# BON domain-containing protein (Rhizobium/Agrobacterium group): a nanobody interface, mutation by mutation

Target, a BON domain-containing protein from the Rhizobium/Agrobacterium group: MLGFPAFTGHDEPGRQGHSDAATRASVESALHAAADIEAGEITVSISGSYVILEGFVRRRADVERAIEIAEGVVGRGYVRGRLLRR

Starting nanobody: QVQLVESGGGLVQAGGSLRLSCAASGLTFSDYILGWFRQAPGKEREFVAAILTNGITFYADSVKGRFTISRDNSKNTQYLQMNSLKPEDTAVYYCAARPAYYGGGGSMRIYWGQGTQVTVSS

The predicted pose of the binder on its target:
Amino acid sequence: MLGFPAFTGHDEPGRQGHSDAATRASVESALHAAADIEAGEITVSISGSYVILEGFVRRRADVERAIEIAEGVVGRGYVRGRLLRR
Amino acid sequence: QVQLVESGGGLVQAGGSLRLSCAASGLTFSDYILGWFRQAPGKEREFVAAILTNGITFYADSVKGRFTISRDNSKNTQYLQMNSLKPEDTAVYYCAARPAYYGGGGSMRIYWGQGTQVTVSS
Repeated sequence: MLGFPAFTGHDEPGRQGHSDAATRASVESALHAAADIEAGEITVSISGSYVILEGFVRRRADVERAIEIAEGVVGRGYVRGRLLRR
Repeated sequence: QVQLVESGGGLVQAGGSLRLSCAASGLTFSDYILGWFRQAPGKEREFVAAILTNGITFYADSVKGRFTISRDNSKNTQYLQMNSLKPEDTAVYYCAARPAYYGGGGSMRIYWGQGTQVTVSS
């Protein structure tokens, strides 16, 4: 991973001002960079003030871990998980 | 005025260790995602390590197992412990801070330090 996208939203003029897209990208990147979960079936979306995690994980611990990682990016209380085990 | 100041760089032989520090003023690190990047001459700046507001860490593959990022929010400082250094780790190292707040609008401004030189001789 050459760049950590959680540091996206840099000073590039044509990309400023769309914080939802940058926030989603930061959370997606953190989830995919985490070595202890498989994030390929997790969808990240923004709803109002919240980041929503939807989709599937293999273990119950992965549900909790995905939420914890996302909260590390956007802040405690700003993530809602809708993940299912399969 | 936000200021990030790196320290701890220098010249070290291969296999050696250094600890970089980055102290902040004008912002409170506890609300920030923190990181380290590096840039060797003639190369693009590359990611080294990041630490989230809750302590979760990420590393570039080239440094994993050798470098450790940490934060001490009470001192408004972050650290990069670099062990088993190699000549290819030679670069200017920059600390970085990005707001962790979810924002429905506004800029995701990243603050950068001035950089500290690390030189690893063979």

Residues of both proteins are numbered sequentially along the chains shown, so nanobody positions do not follow an antibody numbering scheme. The poses, the contacts and every verdict on binding below were computed; none was measured, and whether any of these designs binds in reality is unknown.

## The site

The nanobody sat on a largely greasy surface of the target. Target residues F4 and F7, near the start of the chain, lay beside two helical stretches, one running through A22, T23, S26, A30 and A33, the other through R65, E68, I69, G72 and V73. Polar groups, including D20, E68 and exposed backbone, edged this surface.

In the starting design, I33 in CDR1 packed against target F7 and V73, and F37 and A96 also met F7. In CDR2, L52 lay on G72 and V73, T53 hydrogen-bonded with the backbone of G72, and N54 reached the backbone of E68. F58 filled a pocket formed by F4, A30, A33 and A34. Framework residue F47 held the target's first residues, pairing backbone to backbone with L2. In CDR3, R98 worked near A6 and F7, while Y102 hydrogen-bonded to D20 and touched several residues around V74 and Y78.

Each variant below was built on the baseline, meaning the best design up to that point.

## F58V with M108Y

The first variant changed two binder residues. F58, in CDR2, had its aromatic ring against target F4, A30, A33 and A34. M108, in CDR3, made only fleeting contact with G9, S19 and T23. Valine replaced the first and tyrosine the second.

The pair was predicted to be strongly deleterious, and the baseline stood. The model could not place the variant reliably, so its new contacts cannot be read. Valine is much smaller than phenylalanine and may have left the F4/alanine pocket underfilled, but the M108Y mutation came along with it and the two effects cannot be separated.

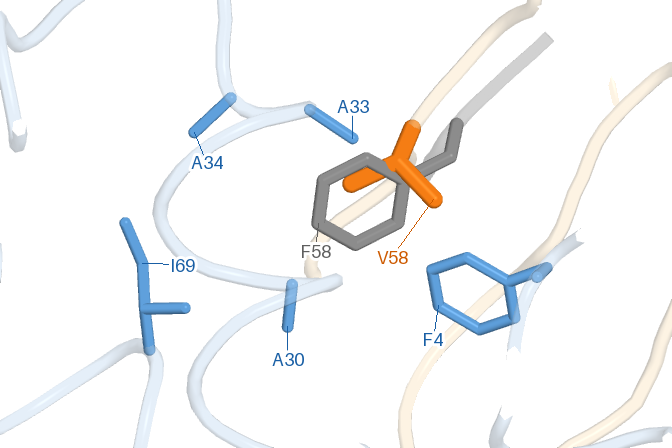
Close-up of F58V, with the old side chain in gray, the new one in orange and target residues F4, A30, A33, A34 and I69 in blue. The close-ups each come from a single predicted structure, whose polar contacts are dashed; some don't hold up in repeat predictions, and the text doesn't count them.

## I33L

I33 sat in CDR1 and packed on target F7 and V73. Leucine has the same number of carbons, but its branch lies one carbon further from the backbone.

This variant was expected to be a stronger binder, and I33L was carried forward into the baseline. L33 met the same two residues, F7 and V73. The listed contacts therefore do not explain the gain; a slightly better fit of the leucine's shape is one possibility.

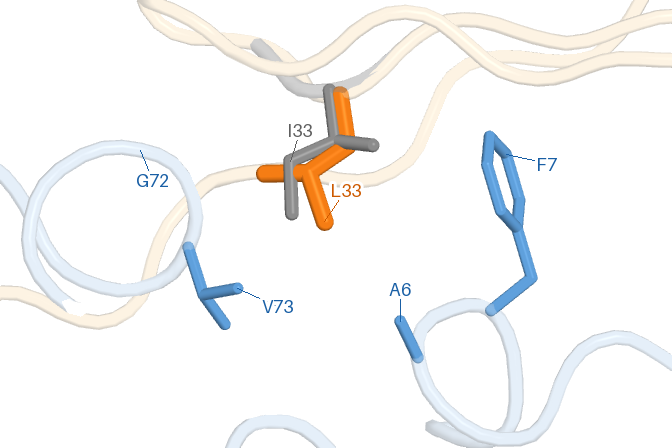
Close-up of I33L beside target residues A6, F7, G72 and V73.

## L33Y with F58K

The next variant returned to two positions already seen. L33 now packed on F7 and V73, and F58 still occupied the pocket of F4, A30, A33 and A34. Tyrosine went in at 33 and lysine at 58.

Together the mutations were expected to reduce affinity severely, so neither was kept. No dependable placement emerged from the modelling. Lysine would bring a positive charge to a pocket lined by phenylalanine and alanine, a likely mismatch, though the bulkier, more polar Y33 could also have contributed.

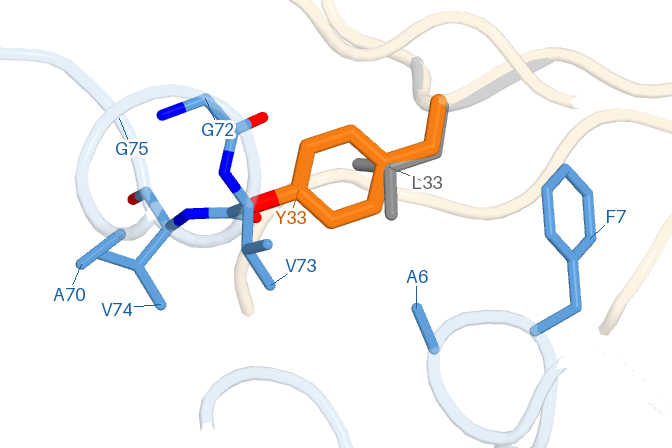
Close-up of L33Y, laid onto the earlier design's pose, with target residues A6, F7, A70, G72, V73, V74 and G75.

## N54H

N54, in CDR2, used its side chain to hydrogen-bond to the backbone of target E68. Histidine can also form hydrogen bonds, but it carries a larger ring.

The variant was predicted to be a much weaker binder, and N54 stayed. The pose was too uncertain to show what H54 would touch. The extra size of the ring may have been hard to accommodate where a compact amide had fitted.

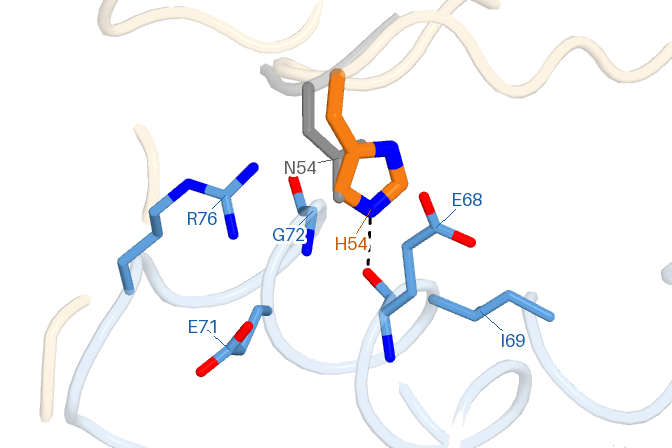
Close-up of N54H near target residues E68, I69, E71, G72 and R76.

## L33Y with M108N

Here L33, packed on F7 and V73, again became tyrosine, this time alongside a change in CDR3. M108 packed on target G9 in the baseline and was replaced by the smaller, polar asparagine.

A large loss of affinity was expected, and the baseline was unchanged. As before, the interface could not be modelled with confidence. Both mutations put polar groups where the baseline had purely greasy or weakly polar side chains, which may have hurt, but this variant does not show which one mattered.

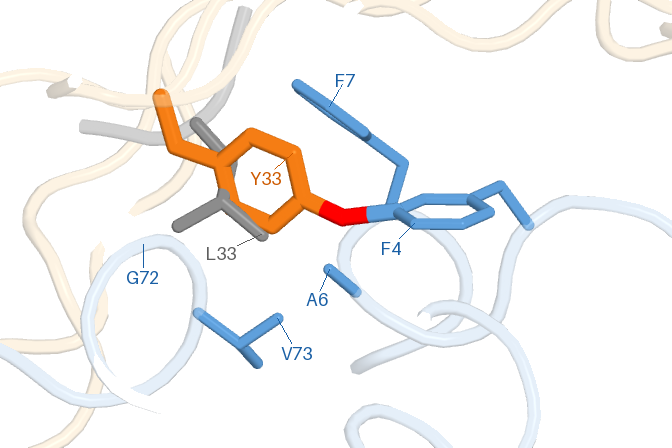
Close-up of L33Y with target residues F4, A6, F7, G72 and V73.

## L33I with F58W

This variant restored isoleucine at 33, where leucine packed on F7 and V73, and enlarged F58 to tryptophan. The phenylalanine had been resting on F4, A30, A33 and A34.

It was predicted to be far weaker than the baseline, and both mutations were dropped. The model gave no trustworthy arrangement for either new side chain. Tryptophan keeps the aromatic character but is bulkier, so the pocket may have been too small for it; the return to I33 probably did not help.

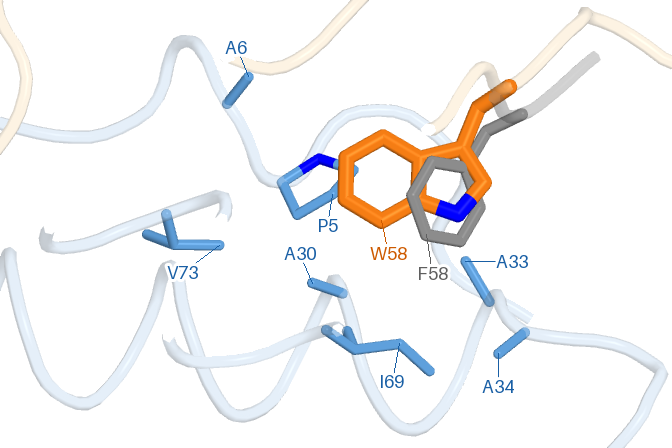
Close-up of F58W with target residues P5, A6, A30, A33, A34, I69 and V73.

## G35K

G35, at the end of CDR1, had no side chain and only grazed target F7. Lysine introduced a long, positively charged one.

The outcome was a predicted loss of affinity, plain but not drastic, and glycine was retained. K35 did gain contacts: it packed on F7 and formed a salt bridge with target D11. The pose moved, however, and L33 and A96 lost their packing on F7 while F47 lost G3. The likely lesson is that a bulky side chain here displaced greasy contacts that one new charge pair did not repay.

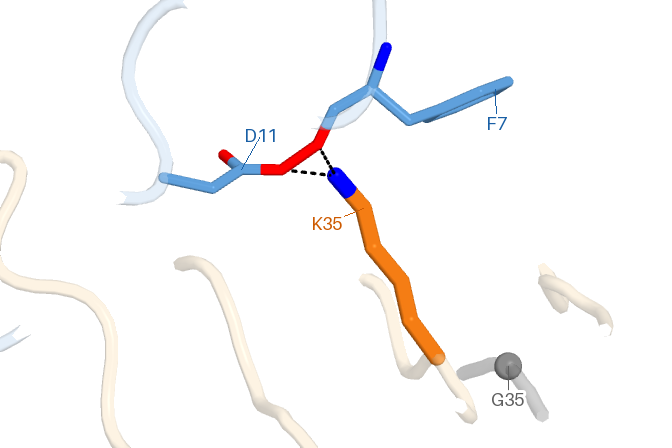
Close-up of G35K with target residues F7 and D11.

## L34F with N54G

L34, in CDR1, made slight contact with F7, and N54 hydrogen-bonded to the backbone of E68. The variant placed phenylalanine at 34 and glycine at 54.

It was expected to bind much more weakly, leaving the baseline as it was. Its contacts could not be assigned with any certainty. Glycine has no side chain with which to make the N54 hydrogen bond, which probably counted against it, although the larger F34 may have been partly or mainly responsible.

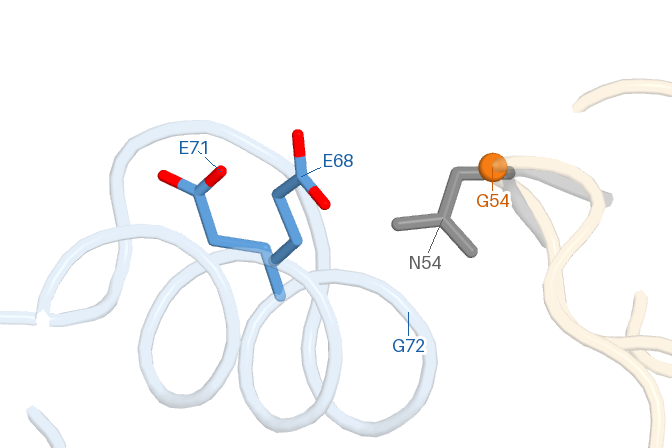
Close-up of N54G with target residues E68, E71 and G72.

## R98D

R98, in CDR3, was among the busiest residues of the interface. Its side chain hydrogen-bonded to the backbone of A6 and to S26, and it packed on F7. Aspartate is shorter and reverses the charge.

This single mutation was predicted to be severely deleterious, and R98 remained. No reliable pose was available for D98. Swapping a long, positive side chain for a short, negative one probably forfeited much of what R98 had been doing.

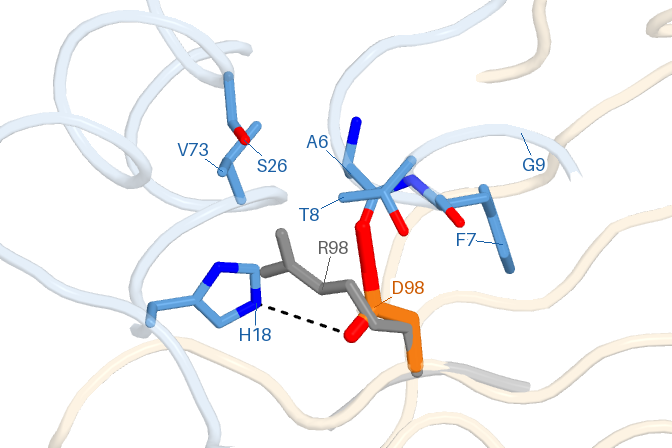
Close-up of R98D with target residues A6, F7, T8, G9, H18, S26 and V73.

## R98S with Y101F

Arginine 98 was tested again, now as serine, together with a neighbour in CDR3. R98 still engaged A6, F7 and S26, whereas Y101 packed only on target S19. Phenylalanine at 101 removed the tyrosine's hydroxyl.

The pair was expected to reduce affinity, though less dramatically than R98D, and was not kept. S98 preserved the hydrogen bond to the A6 backbone and the packing on F7, but not the bond to S26. F101 spread over A6, H18, A22, T23, S26 and V74, and its backbone paired with that of V73. Elsewhere, L33 lost F7 and I56 lost R65. The wider contact of F101 evidently did not offset the losses in the model; the shorter, uncharged S98 may be part of the reason.

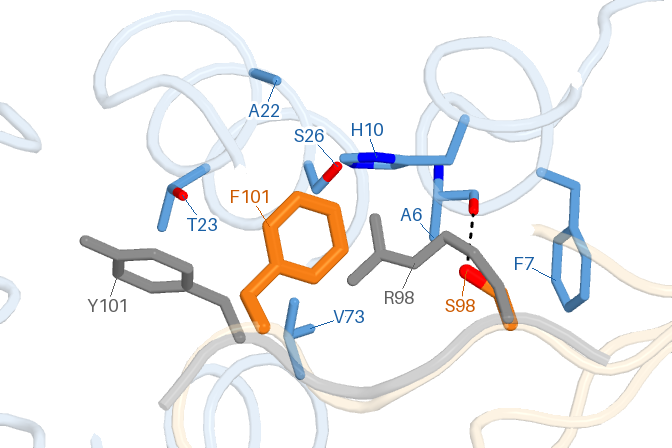
Close-up of Y101F and R98S with target residues A6, F7, H10, A22, T23, S26 and V73.

## L52S

L52, in CDR2, packed on target G72 and V73. Serine is smaller and polar.

The variant was predicted to be a far weaker binder, and leucine was kept. The modelled complex was too unsure to reveal contacts for S52. Loss of greasy bulk against V73 is the simplest explanation.

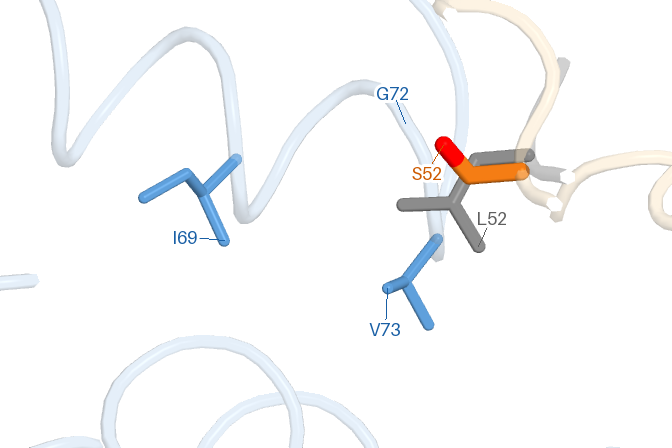
Close-up of L52S with target residues I69, G72 and V73.

## F58L

This time F58 changed alone. The phenylalanine, on F4, A30, A33 and A34, gave way to leucine, which is greasy but not aromatic.

Affinity was expected to fall, and the baseline kept its phenylalanine. L58 touched the same four residues. R98 picked up packing on A6, I110 on G9 and W112 on F7, but R98 lost its hydrogen bond to S26. Leucine's lack of a flat aromatic ring may explain the poorer prediction, since the pocket was still occupied.

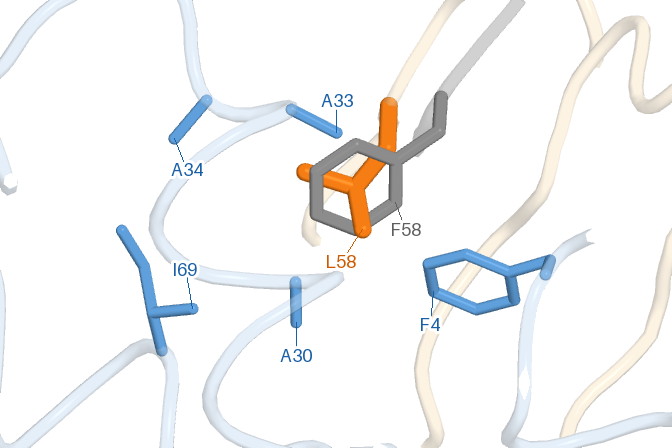
Close-up of F58L with target residues F4, A30, A33, A34 and I69.

## I110P

I110, late in CDR3, packed on F7. Proline is also nonpolar, but is smaller and more rigid.

The mutation was predicted to be essentially neutral, and without a gain it was not adopted. P110 still packed on F7, in keeping with a position where either nonpolar side chain can serve.

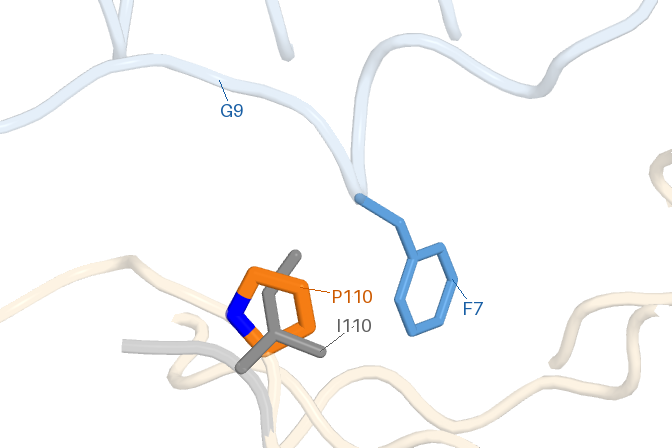
Close-up of I110P with target residues F7 and G9.

## L52D

L52 came up again, still packed on G72 and V73. Aspartate put a negative charge in its place.

A steep drop in affinity was predicted, so L52 stayed. The pose was not dependable enough to give D52 any contacts. A charged group is poorly suited to a greasy neighbour such as V73, and target E68 and E71, nearby in sequence, are also negative.

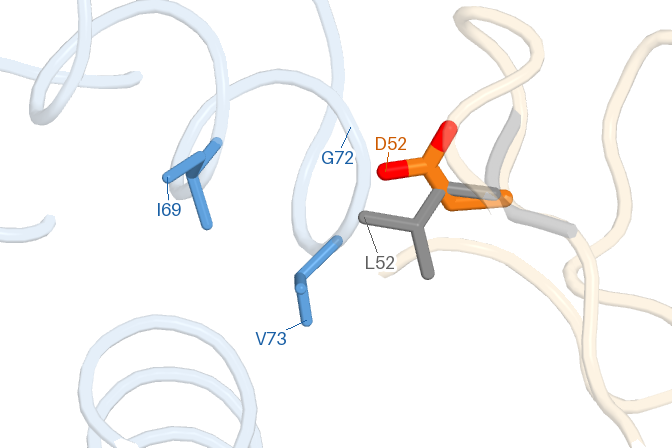
Close-up of L52D with target residues I69, G72 and V73.

## Y101R with S107E

Both mutations in this variant lay in CDR3. Y101 packed on target S19, while S107 had no lasting contact with the target. Arginine replaced the tyrosine, and glutamate the serine.

The variant was expected to enhance affinity, and both mutations joined the baseline. R101 hydrogen-bonded to target Y78 and packed on it. A100 gained V74, and Y102 exchanged Y78 for S19. E107, like S107, made no steady contact. The new R101 interaction is a plausible source of the gain, but the mutations were not tested separately.

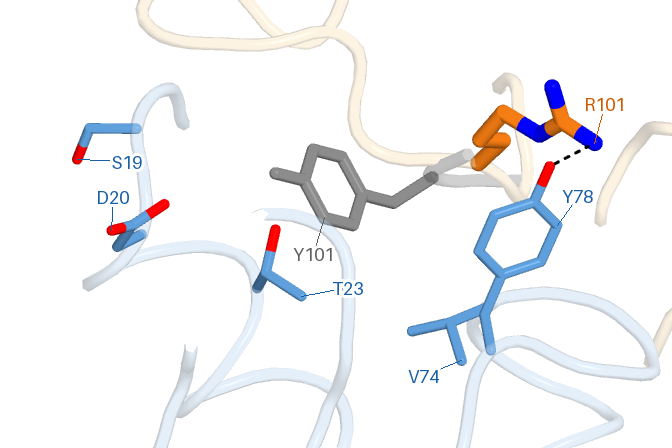
Close-up of Y101R with target residues S19, D20, T23, V74 and Y78.

## L33I with Y102L

L33 packed on F7 and V73, and Y102 now packed on S19. The variant put isoleucine back at 33 and replaced the CDR3 tyrosine with leucine.

It was predicted to be a weaker binder, and neither mutation was carried forward. I33 held on to F7 and V73, while L102 shifted to T23, S49 and Y50. Leucine lacks tyrosine's ring and hydroxyl, which may have mattered, but I33 could equally account for some of the loss.

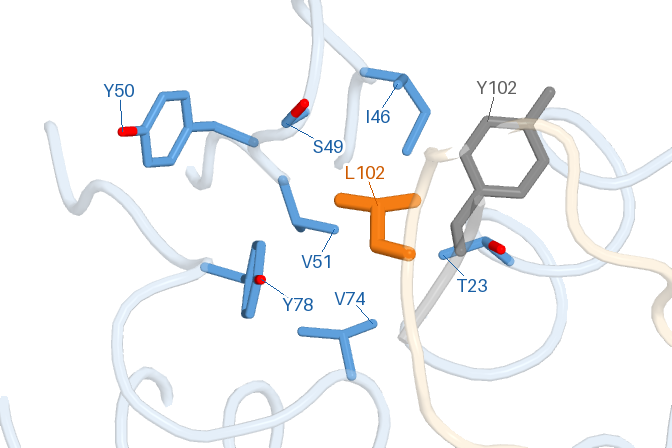
Close-up of Y102L with target residues T23, I46, S49, Y50, V51, V74 and Y78.

## L33I with E107R

Isoleucine was tried at 33 once more, in place of the leucine on F7 and V73. Alongside it, E107, which touched nothing steadily, became arginine, reversing its charge.

The combination was expected to reduce affinity, and the baseline held. I33 packed on A6, F7 and V73, and R107 brushed P13, G14 and S19. The whole pose shifted: A50 and F58 let go of F4, A100 let go of V74, and F47 and F58 moved onto P5. That disturbance of the F4 contacts may underlie the weaker prediction, but its cause cannot be assigned to either mutation.

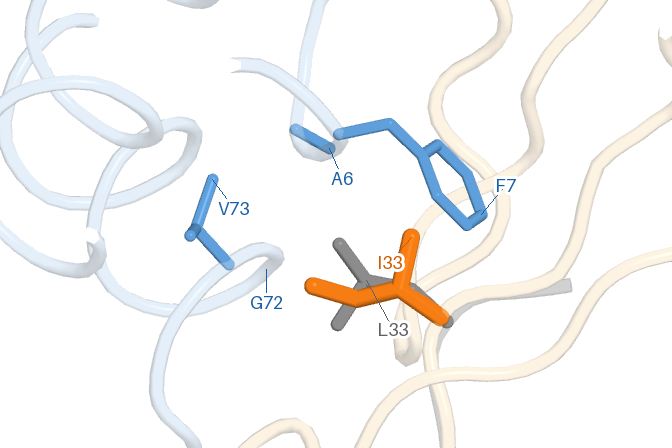
Close-up of L33I with target residues A6, F7, G72 and V73.

## L52T

The last change replaced L52, on G72 and V73, with threonine, which is smaller and carries a hydroxyl.

It was predicted to be strongly deleterious, and leucine was retained. T52 kept G72 but lost V73, and N54 no longer packed on G72. Threonine's reduced greasy surface probably left this part of the interface too thin.

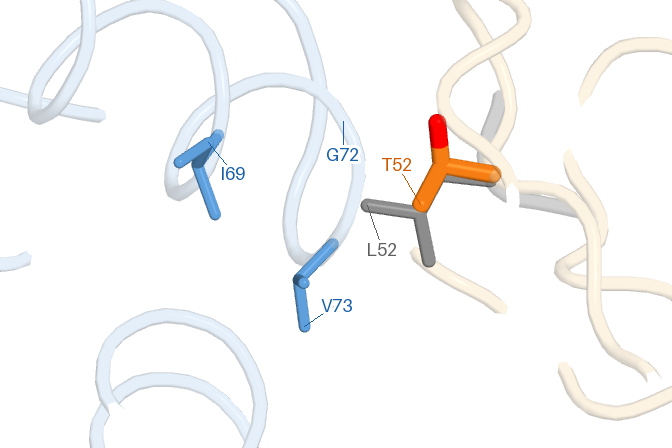
Close-up of L52T with target residues I69, G72 and V73.

## The best design

The best design combined I33L, Y101R and S107E. It was predicted to be a far stronger binder than the starting nanobody, with only moderate confidence in its modelled interface.

Best nanobody: QVQLVESGGGLVQAGGSLRLSCAASGLTFSDYLLGWFRQAPGKEREFVAAILTNGITFYADSVKGRFTISRDNSKNTQYLQMNSLKPEDTAVYYCAARPARYGGGGEMRIYWGQGTQVTVSS

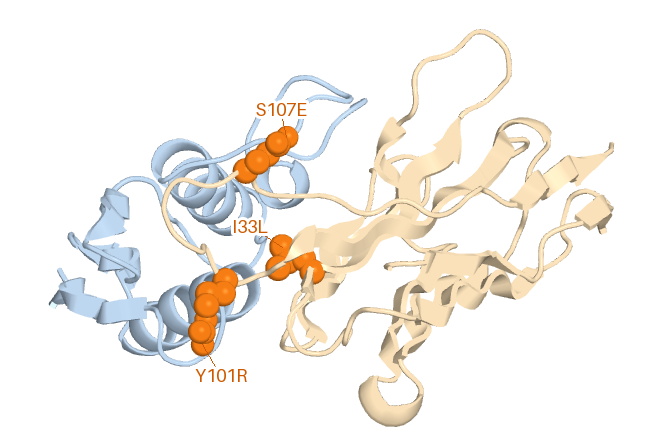
The whole complex, with the target in pale blue, the binder in pale orange and the side chains that differ from the starting design as orange spheres.

## What this target wants from a binder

The predictions favored a greasy core with precise polar contacts around it. At 33, leucine was preferred to isoleucine in the one direct comparison; tyrosine appeared only in poor pairs, so its own effect is unproven. At 52, leucine was the clear choice: serine, threonine and aspartate each failed badly in the model when tested alone, which argues for greasy bulk against G72 and V73.

Position 58 favored phenylalanine in the pocket of F4, A30, A33 and A34. Leucine alone was predicted to be weaker, and valine, lysine and tryptophan fared worse still, though always with a second mutation. Position 110 was more tolerant, with isoleucine and proline about equal on F7.

Among the polar positions, N54 was best left as asparagine, hydrogen-bonded to the E68 backbone. Histidine alone was strongly disfavored, and glycine did poorly alongside L34F. R98 merited its long, positive side chain near A6, F7 and S26; aspartate was the clearest thing to avoid there, while the case against serine is clouded by Y101F. Arginine at 101, reaching Y78, looked promising but arrived with S107E, so its share of the benefit remains open. Y102 is worth keeping for now, on the weaker evidence of one paired variant.

Finally, the predictions favored leaving G35 small. Lysine there won a salt bridge with D11 yet disturbed packing on F7, a reminder that a new contact helps only if the rest of the interface stays in place.